Interviewer: The target is a family 13 glycoside hydrolase from Verrucomicrobiota, possibly just one domain of it.

Target sequence: MTIPTHNSLVAPGARLEAKTTIKPVNFLCVVSKATSVSLVGDFNGWDTQSHPMRRHHDGSWQLAVPLRPGAQLYQFHVDGEPVNDPRAQGLARNCFGDKVSLIFVG

Starting antibody Fv, numbered sequentially along each chain: VH: EVQLVESGGGLVKPGGSLKLSCAASGFTFSSSKMSWVRQTPEKRLEWVAMINAGDDEEYYPDSVKGRFTISRDNAKNTLYLQMSSLRSEDTAMYYCARSTYTTGLDYWGQGTLVTVSA VL: DIQMTQSPASQSASLGESVTITCLASQTISRHLAWYQQKPGKSPQLLIYAADRLADGVPSRFSGSGSGTKFSFKISSLQAEDFVSYYCQQYSNVSLTFGGGTKLEIK

A model of the two together, with the target as the first chain:
């Protein structure tokens, strides 16, 4: 029995790594009286400073973020207050124990 | 002004129980995550419990899991720590603190001393 | 659990000097790092959050930097009241962990 070379685990899997495709995901936040909105999630380490959203003339706040396929956890911070996305596909608990918004990037 | 005031500390024998309280004021208590953090005689800081706002989900490190229970009474703006099966290594100053993922432990009480000794 | 290694454990310095304290995390914590000051007989007090943001009312001689796994805390122009203990703490998940602390002593 020879196990030391399990190099077959690497060779057959090479194309799986190449199939990981980052996709632009458009986030939309509609709030009536906000002066700042930021986007947080696993993708930015839940940093409230790195992803400010842009306000558009119709009053919405928008930002496109390149994200890997799969489950993505996120939340908006509206004038410093955490707010879940009402358009999210679900809720899940993040690494801080909070129930936050969930989407699947396909 | 945010205030957190702990009480209920004292001397207890190994294997004993003690319940700590933390009275909160100056913020919306029911919307805040709350933690207990202890400081040992060697001045090491250890987190020992956290309770979420809203769903009251409880979190503990392995060192106290099964022996300590955190709870809250939002009507009284009070946080509790029920300690049982106490050991000498649980001797510490116990602080309550407000927890956030954006600022960490932004407000601390003055602490209440728990001494576990034969 | 994420281990926080804080150094030095103690440091001597003179009034007006500057000191730097470091913390290393055993895995990335992004910018979720806080620094606390603890005066004798008192509870810890938040000085810095998010690695480099001063808490309200904290003098500008205190500063922080870093991201990921390596973080620094600096006190410029040391004042007499600064010769106390300091702790770093990560809050990147529910399992909060603290550095071992640094006691700053006047020469």
């Amino acid at each position: 029995m020879t196990i030391p070379t399990h190099n077959s685990l690497v060779a057959p899997g090479a194309r799986l790594e190449a199939k990981t495709t980052i996709k632009p995901v458009n986030f939309l936040c509609v709030v009536s009286k906000a002066t700042s909105v930021s986007l947080v999630g696993d993708f930015n380490g839940w940093d409230t400073q790195s992803h400010p959203m842009r306000r558009h003339h119709d009053g919405s706040w928008q930002l496109a973020v390149p994200l890997r396929p799969g489950a993505q956890l996120y939340q908006f911070h509206v004038d410093g207050e955490p707010v879940n996305d009402p358009r999210a596909q679900g809720l899940a608990r993040n690494c801080f124990g909070d129930k936050v918004s969930l989407i699947f990037v396909g | 002004e945010v205030q957190l005031v702990e009480s209920g500390g004292g001397l207890v024998k190994p294997g004993g129980s003690l319940k700590l309280s933390c009275a909160a004021s100056g913020f919306t208590f029911s919307s805040s995550k709350m933690s207990w953090v202890r400081q040992t005689p060697e001045k090491r800081l250890e987190w020992v419990a956290m309770i979420n706002a809203g769903d009251d989900e409880e979190y503990y490190p392995d060192s106290v899991k099964g022996r300590f229970t955190i709870s809250r009474d939002n009507a009284k703006n009070t946080l509790y720590l029920q300690m049982s099966s106490l050991r000498s290594e649980d001797t510490a100053m116990y602080y309550c603190a407000r927890s956030t993922y954006t600022t960490g432990l932004d407000y601390w009480g003055q602490g209440t001393l728990v001494t576990v000794s034969a | 659990d994420i281990q926080m290694t804080q150094s030095p454990a103690s440091q001597s310095a003179s009034l007006g000097e500057s000191v730097t304290i470091t913390c290393l995390a055993s895995q990335t914590i992004s910018r979720h790092l806080a620094w606390y000051q603890q005066k004798p007989g008192k509870s810890p007090q938040l000085l810095i959050y998010a690695a480099d943001r001063l808490a309200d009312g904290v003098p500008s001689r205190f500063s922080g930097s870093g991201s990921g796994t390596k973080f620094s805390f600096k006190i410029s122009s040391l004042q007499a009241e600064d010769f106390v203990s300091y702790y770093c703490q990560q809050y990147s998940n529910v399992s909060l962990t603290f550095g071992g602390g640094t006691k700053l002593e006047i020469k």

Designer: Every structure and binding effect here is predicted by computation, not measured in a laboratory.

Interviewer: Does predicted binding rise after VL H32Y, in CDR-L1?

Designer: No, it stays about flat. Like histidine, tyrosine hydrogen-bonds to the target's Gly45 backbone and rests against Phe96, though its other packing shifts from Trp46 to Gly45. Either polar ring seems to serve. The starting design remains the running best.

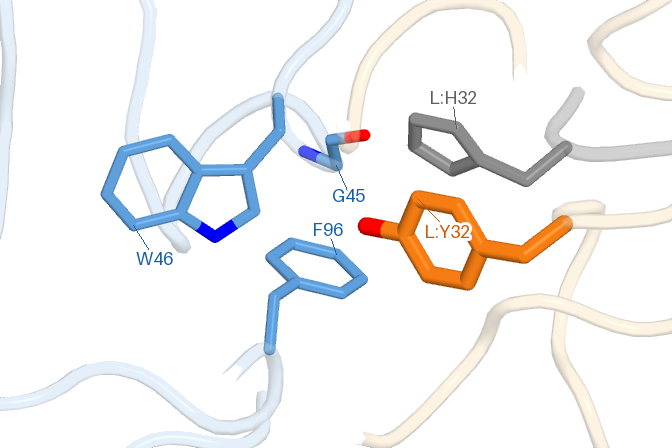
VL H32Y beside target Gly45, Trp46 and Phe96, with the old side chain gray, the new one orange and the target's residues blue. In every panel, a dashed line is a polar contact in that particular model; the description keeps to bonds found in a majority of the models.

Interviewer: Is VL H32L, with VL V94L in CDR-L3, likely to make the binder stickier?

Designer: No, likely far less sticky, and the mutant cannot be placed reliably on the target. Leucine cannot reproduce the side-chain hydrogen bonding of VL His32, and VL Val94 had a backbone hydrogen bond with target Cys95. Either edit could be responsible.

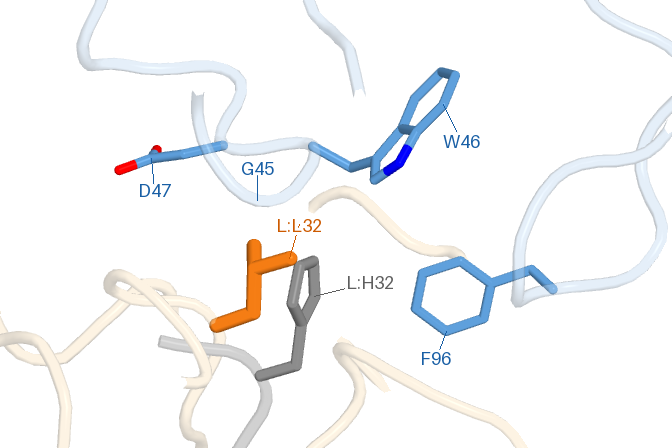
VL H32L near target Gly45, Trp46, Asp47 and Phe96.

Interviewer: Do VL S30Y and VL S92E together make a weaker binder?

Designer: No, predicted binding is essentially unchanged. Both serines only graze the target. Their longer replacements reach its His6, the glutamate with a hydrogen bond, while VL His32 leaves target Trp46. The rearrangement brings no net gain, so neither edit stays.

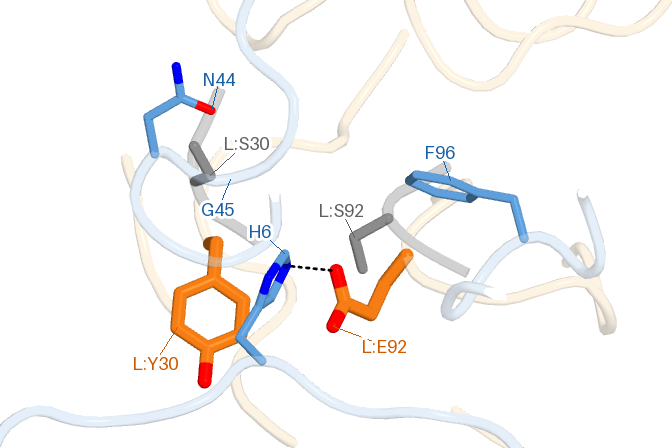
VL S30Y and S92E with target His6, Asn44, Gly45 and Phe96.

Interviewer: What is the predicted consequence of VH D55Q with VL N93Y?

Designer: Decline, and a steep one, with no trustworthy bound structure. VH Asp55, in CDR-H2, formed a salt bridge with target Arg93, which neutral glutamine cannot do. VL Asn93 lay against target Cys95, where tyrosine may be too bulky. The two effects cannot be separated.

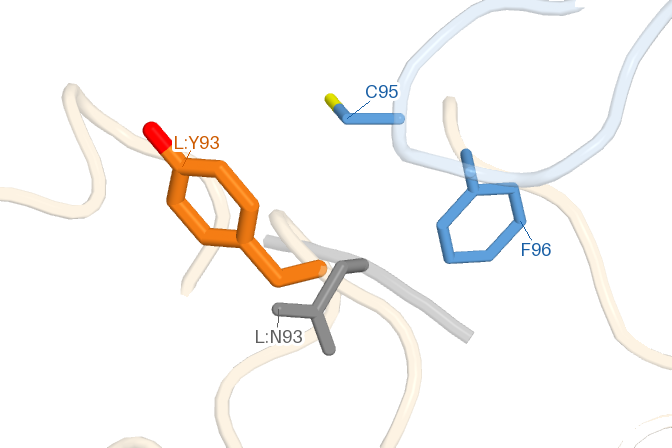
VL N93Y near target Cys95 and Phe96.

Interviewer: Would VL H32N count as affinity-maturing?

Designer: No, it erodes predicted affinity. Asparagine keeps the hydrogen bond to the target's Gly45 backbone but loses the packing against Trp46 and Phe96. Since tyrosine is tolerated, I infer that this position needs a ring as well as a polar group.

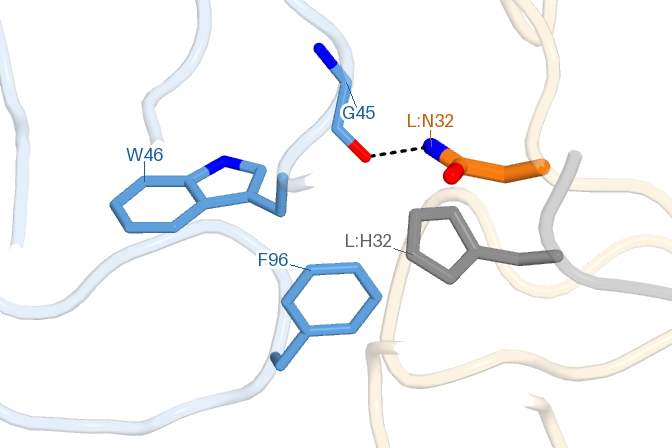
VL H32N beside target Gly45, Trp46 and Phe96.

Interviewer: Is VH M50F with VL S30R favourable for binding?

Designer: No, it is predicted to be unfavourable. VH Phe50 only brushes target Phe96, as methionine did. VL Arg30 gains a hydrogen bond to the target's Asp42 backbone, but VH Tyr101 stops packing on target His77, and VL His32 on Trp46. Those losses may outweigh the gains.

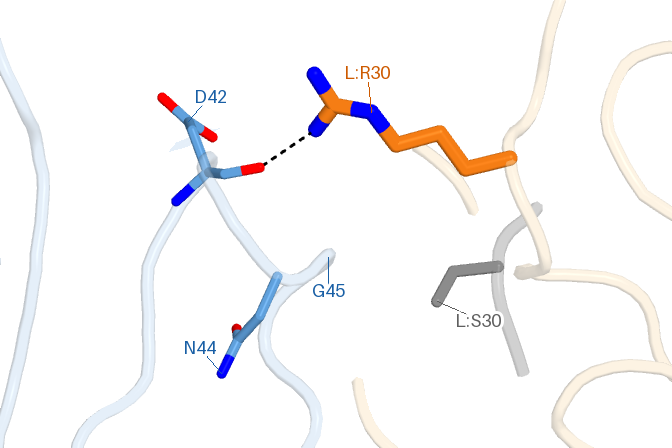
VL S30R with target Asp42, Asn44 and Gly45.

Interviewer: Does predicted binding rise after VL R31F with VL A55E?

Designer: Yes, it rises, and this mutant becomes the running best. In CDR-L1, Arg31 hardly reached target Asp47 and Gln49, whereas phenylalanine lies against Gly45 and Asp47. Glycine leaves its backbone exposed, which can suit a flat ring. VL Arg53 also gains a salt bridge to target Asp47, although VL His32 loses Trp46. VL position 55 makes no lasting contact either way, so the phenylalanine is the likelier cause, but the edits arrive together.

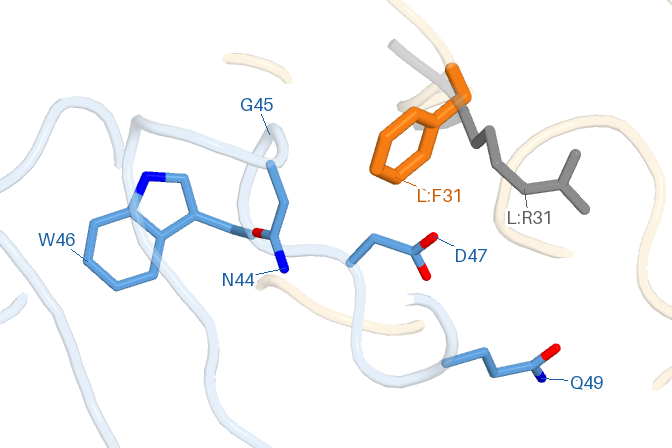
VL R31F with target Asn44, Gly45, Trp46, Asp47 and Gln49.

Interviewer: Is VH K33Q, in CDR-H1, likely to make it stickier?

Designer: No, likely much less sticky, with no dependable binding pose. The lysine hydrogen-bonded to the target's Phe96 backbone and paired with Asp98. Glutamine can donate a hydrogen bond but has no charge, which suggests the salt bridge is an anchor.

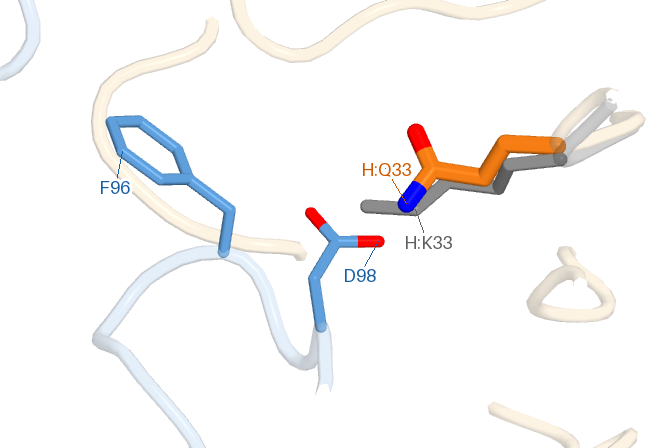
VH K33Q laid onto the earlier design's pose, with target Phe96 and Asp98.

Interviewer: Does VL H32N weaken binding when made on the current running best?

Designer: Yes, it is predicted to be far weaker, and this time no convincing complex emerges. VL His32 was holding target Gly45 and Phe96. Losing the ring again seems costly, though the contacts don't explain the larger penalty.

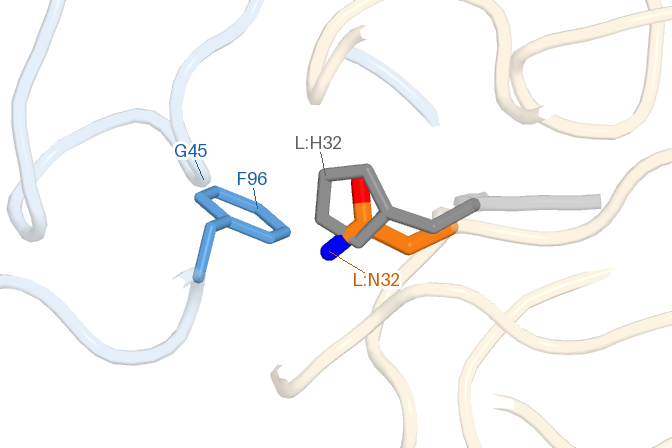
VL H32N near target Gly45 and Phe96.

Interviewer: What verdict describes the predicted effect of VH D55E with VH Y101W, in CDR-H3?

Designer: Decline. Glutamate keeps the charge but loses the salt bridge to target Arg93, so length may matter. Tryptophan preserves tyrosine's packing on target Val40, Trp46, His77, Phe96 and Asp98, but trades hydrogen bonds with Gln75 and His77 for bonding to Asp98. Either change could account for the drop.

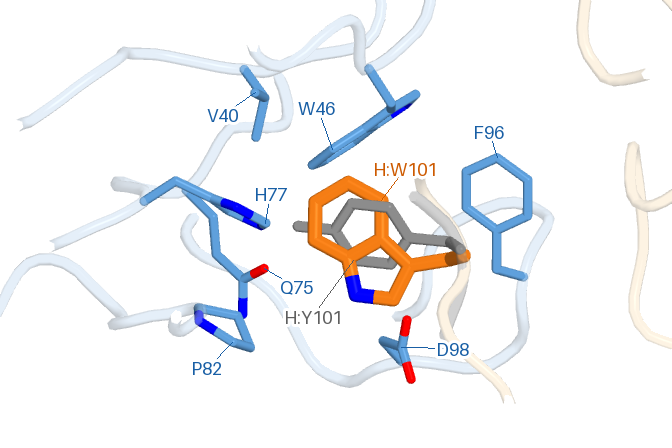
VH Y101W among target Val40, Trp46, Gln75, His77, Pro82, Phe96 and Asp98.

Interviewer: Would VH Y101R with VL R53L, in CDR-L2, mature affinity?

Designer: No, predicted affinity erodes sharply, and the binding pose becomes uncertain. A flexible cation replaces the ring that filled a largely aromatic patch of the target. Leucine, meanwhile, cannot make VL Arg53's salt bridge to target Asp47 or its hydrogen bond to Gln49. Both are plausible culprits.

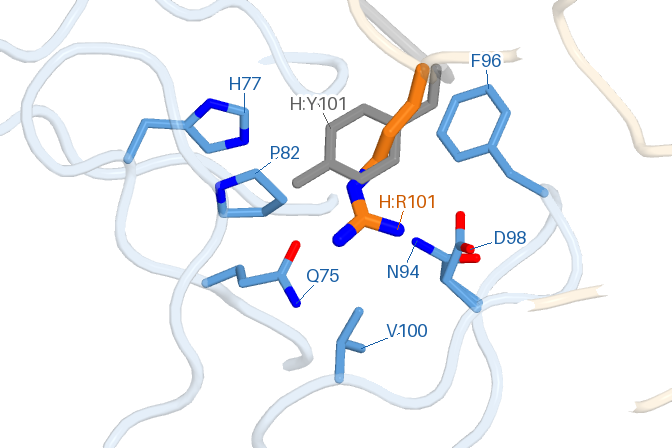
VH Y101R laid onto the earlier design's pose, with target Gln75, His77, Pro82, Asn94, Phe96, Asp98 and Val100.

Interviewer: Is VL S92H a favourable change?

Designer: It is predicted to be neutral. Histidine, like serine, only skims target Cys95 and Phe96, so the extra bulk seems to find nothing useful. Serine stays.

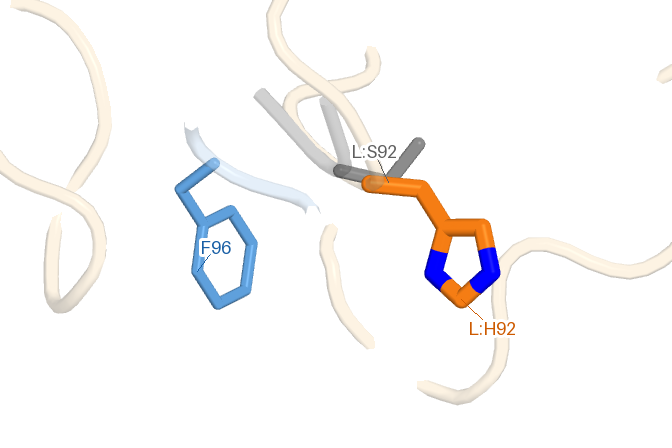
VL S92H near target Phe96.

Interviewer: Does predicted binding rise after VH N52T, in CDR-H2?

Designer: Yes, it rises greatly, giving a new running best. Asparagine hydrogen-bonded to the target's Gly97 backbone, while threonine makes only glancing contact with Arg93 and Gly97. VH Tyr59 also loses its hydrogen bonds to those residues, and VH Lys33 gains packing on target Asp98. The shorter, branched side chain may let the loop settle better, but the contacts alone don't explain so large a gain.

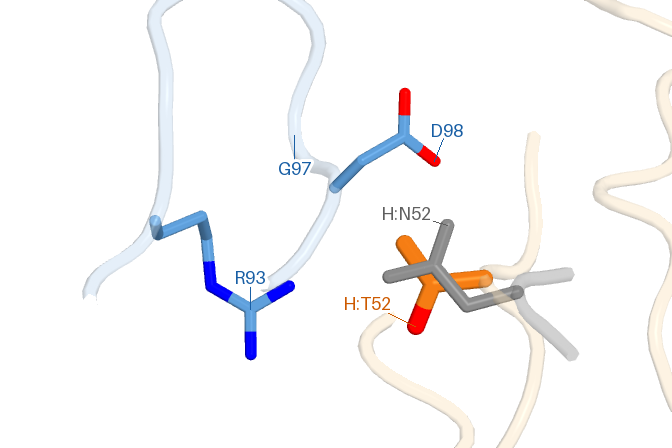
VH N52T with target Arg93, Gly97 and Asp98.

Interviewer: Is the framework edit VL Y49Q likely to make it stickier?

Designer: No, likely less sticky. The tyrosine lightly touches the target's own Gln49, and its replacement has no steady contact. That small loss explains little; perhaps the ring also supports the neighbouring loops.

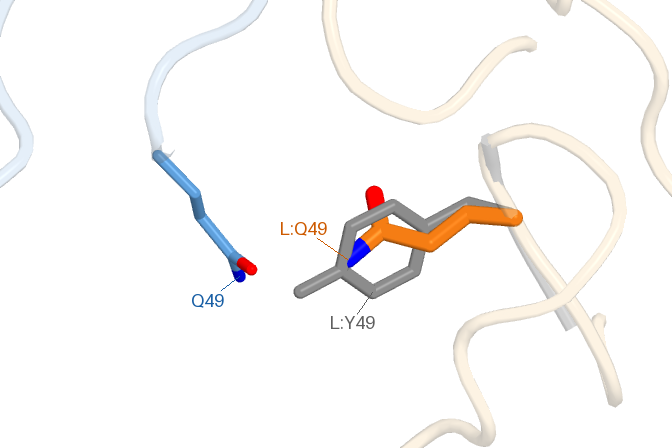
VL Y49Q near the target's Gln49.

Interviewer: Does VH K33R with VL E55A make a weaker binder?

Designer: No, predicted binding is about the same. Arginine keeps the hydrogen bond to the target's Phe96 backbone and the salt bridge to Asp98, fitting the idea that positive charge matters here. VL position 55 still has no stable contact. The running best keeps its lysine and glutamate.

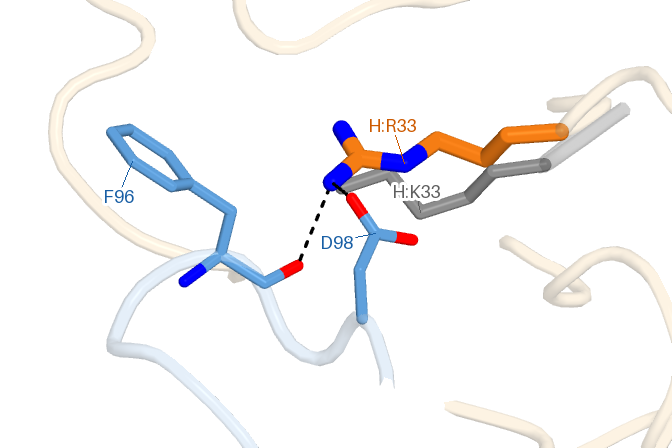
VH K33R with target Phe96 and Asp98.

Interviewer: What is predicted for VL F31A with VL R53H?

Designer: Decline, a large one. Alanine gives up the packing on target Gly45 and Asp47. Histidine keeps the contacts with target Gln49 but loses the salt bridge to Asp47. Both edits loosen the hold on the same target loop, so neither can take the blame alone.

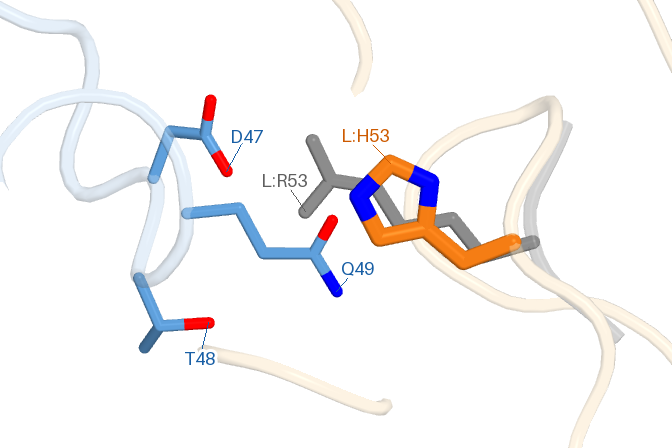
VL R53H with target Asp47, Thr48 and Gln49.

Interviewer: Would VL Y91L, in CDR-L3, be affinity-maturing?

Designer: No, it erodes predicted affinity. Both side chains scarcely reach target Phe96, yet VH Lys33 loses packing on target Asp98, and VH Asp55 on Lys99. The tyrosine may work indirectly, by bracing the binding loops.

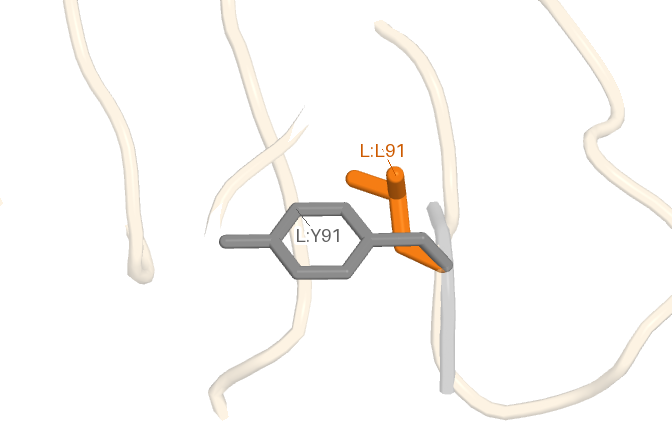
VL Y91L, with no target residue close enough to be drawn.

Interviewer: Which design is best overall?

Designer: The one carrying VL R31F, VL A55E and VH N52T. It is predicted to bind far better than the start, with a confidently modelled interface.

Its sequence is: VH: EVQLVESGGGLVKPGGSLKLSCAASGFTFSSSKMSWVRQTPEKRLEWVAMITAGDDEEYYPDSVKGRFTISRDNAKNTLYLQMSSLRSEDTAMYYCARSTYTTGLDYWGQGTLVTVSA VL: DIQMTQSPASQSASLGESVTITCLASQTISFHLAWYQQKPGKSPQLLIYAADRLEDGVPSRFSGSGSGTKFSFKISSLQAEDFVSYYCQQYSNVSLTFGGGTKLEIK

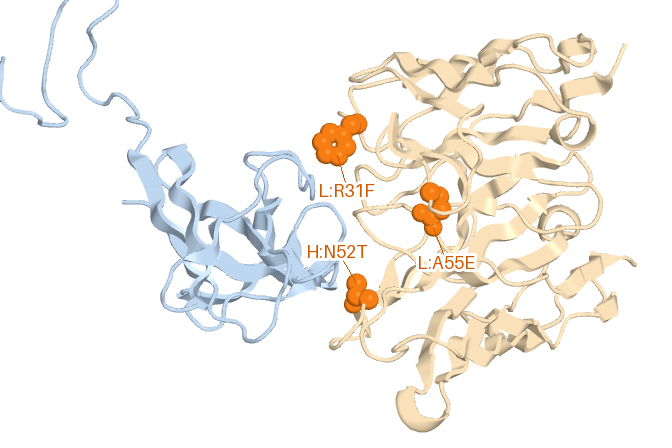
The whole final complex, with the target pale blue, the binder pale orange and the side chains that differ from the start as orange spheres.

Interviewer: What does this target want from a binder?

Designer: The predictions favour rings and well-placed charges. For rings, they favour tyrosine at VH 101 against target Val40, Trp46, His77 and Phe96, a polar aromatic at VL 32 between target Gly45 and Phe96, and phenylalanine at VL 31 over target Gly45 and Asp47. For charges, they favour a cation at VH 33 for target Asp98, aspartate at VH 55 for target Arg93 and Lys99, and arginine at VL 53 for target Asp47. The evidence for VH 55, VH 101, VL 31 and VL 53 comes from paired edits, so it is less certain.

They also favour threonine over asparagine at VH 52, despite the lost hydrogen bond. They argue against neutralising those charges, shrinking the ring at VL 32, or replacing the tyrosines at VL 49 and 91, however slight their contact. Larger side chains at VL 30 and 92 show no predicted benefit.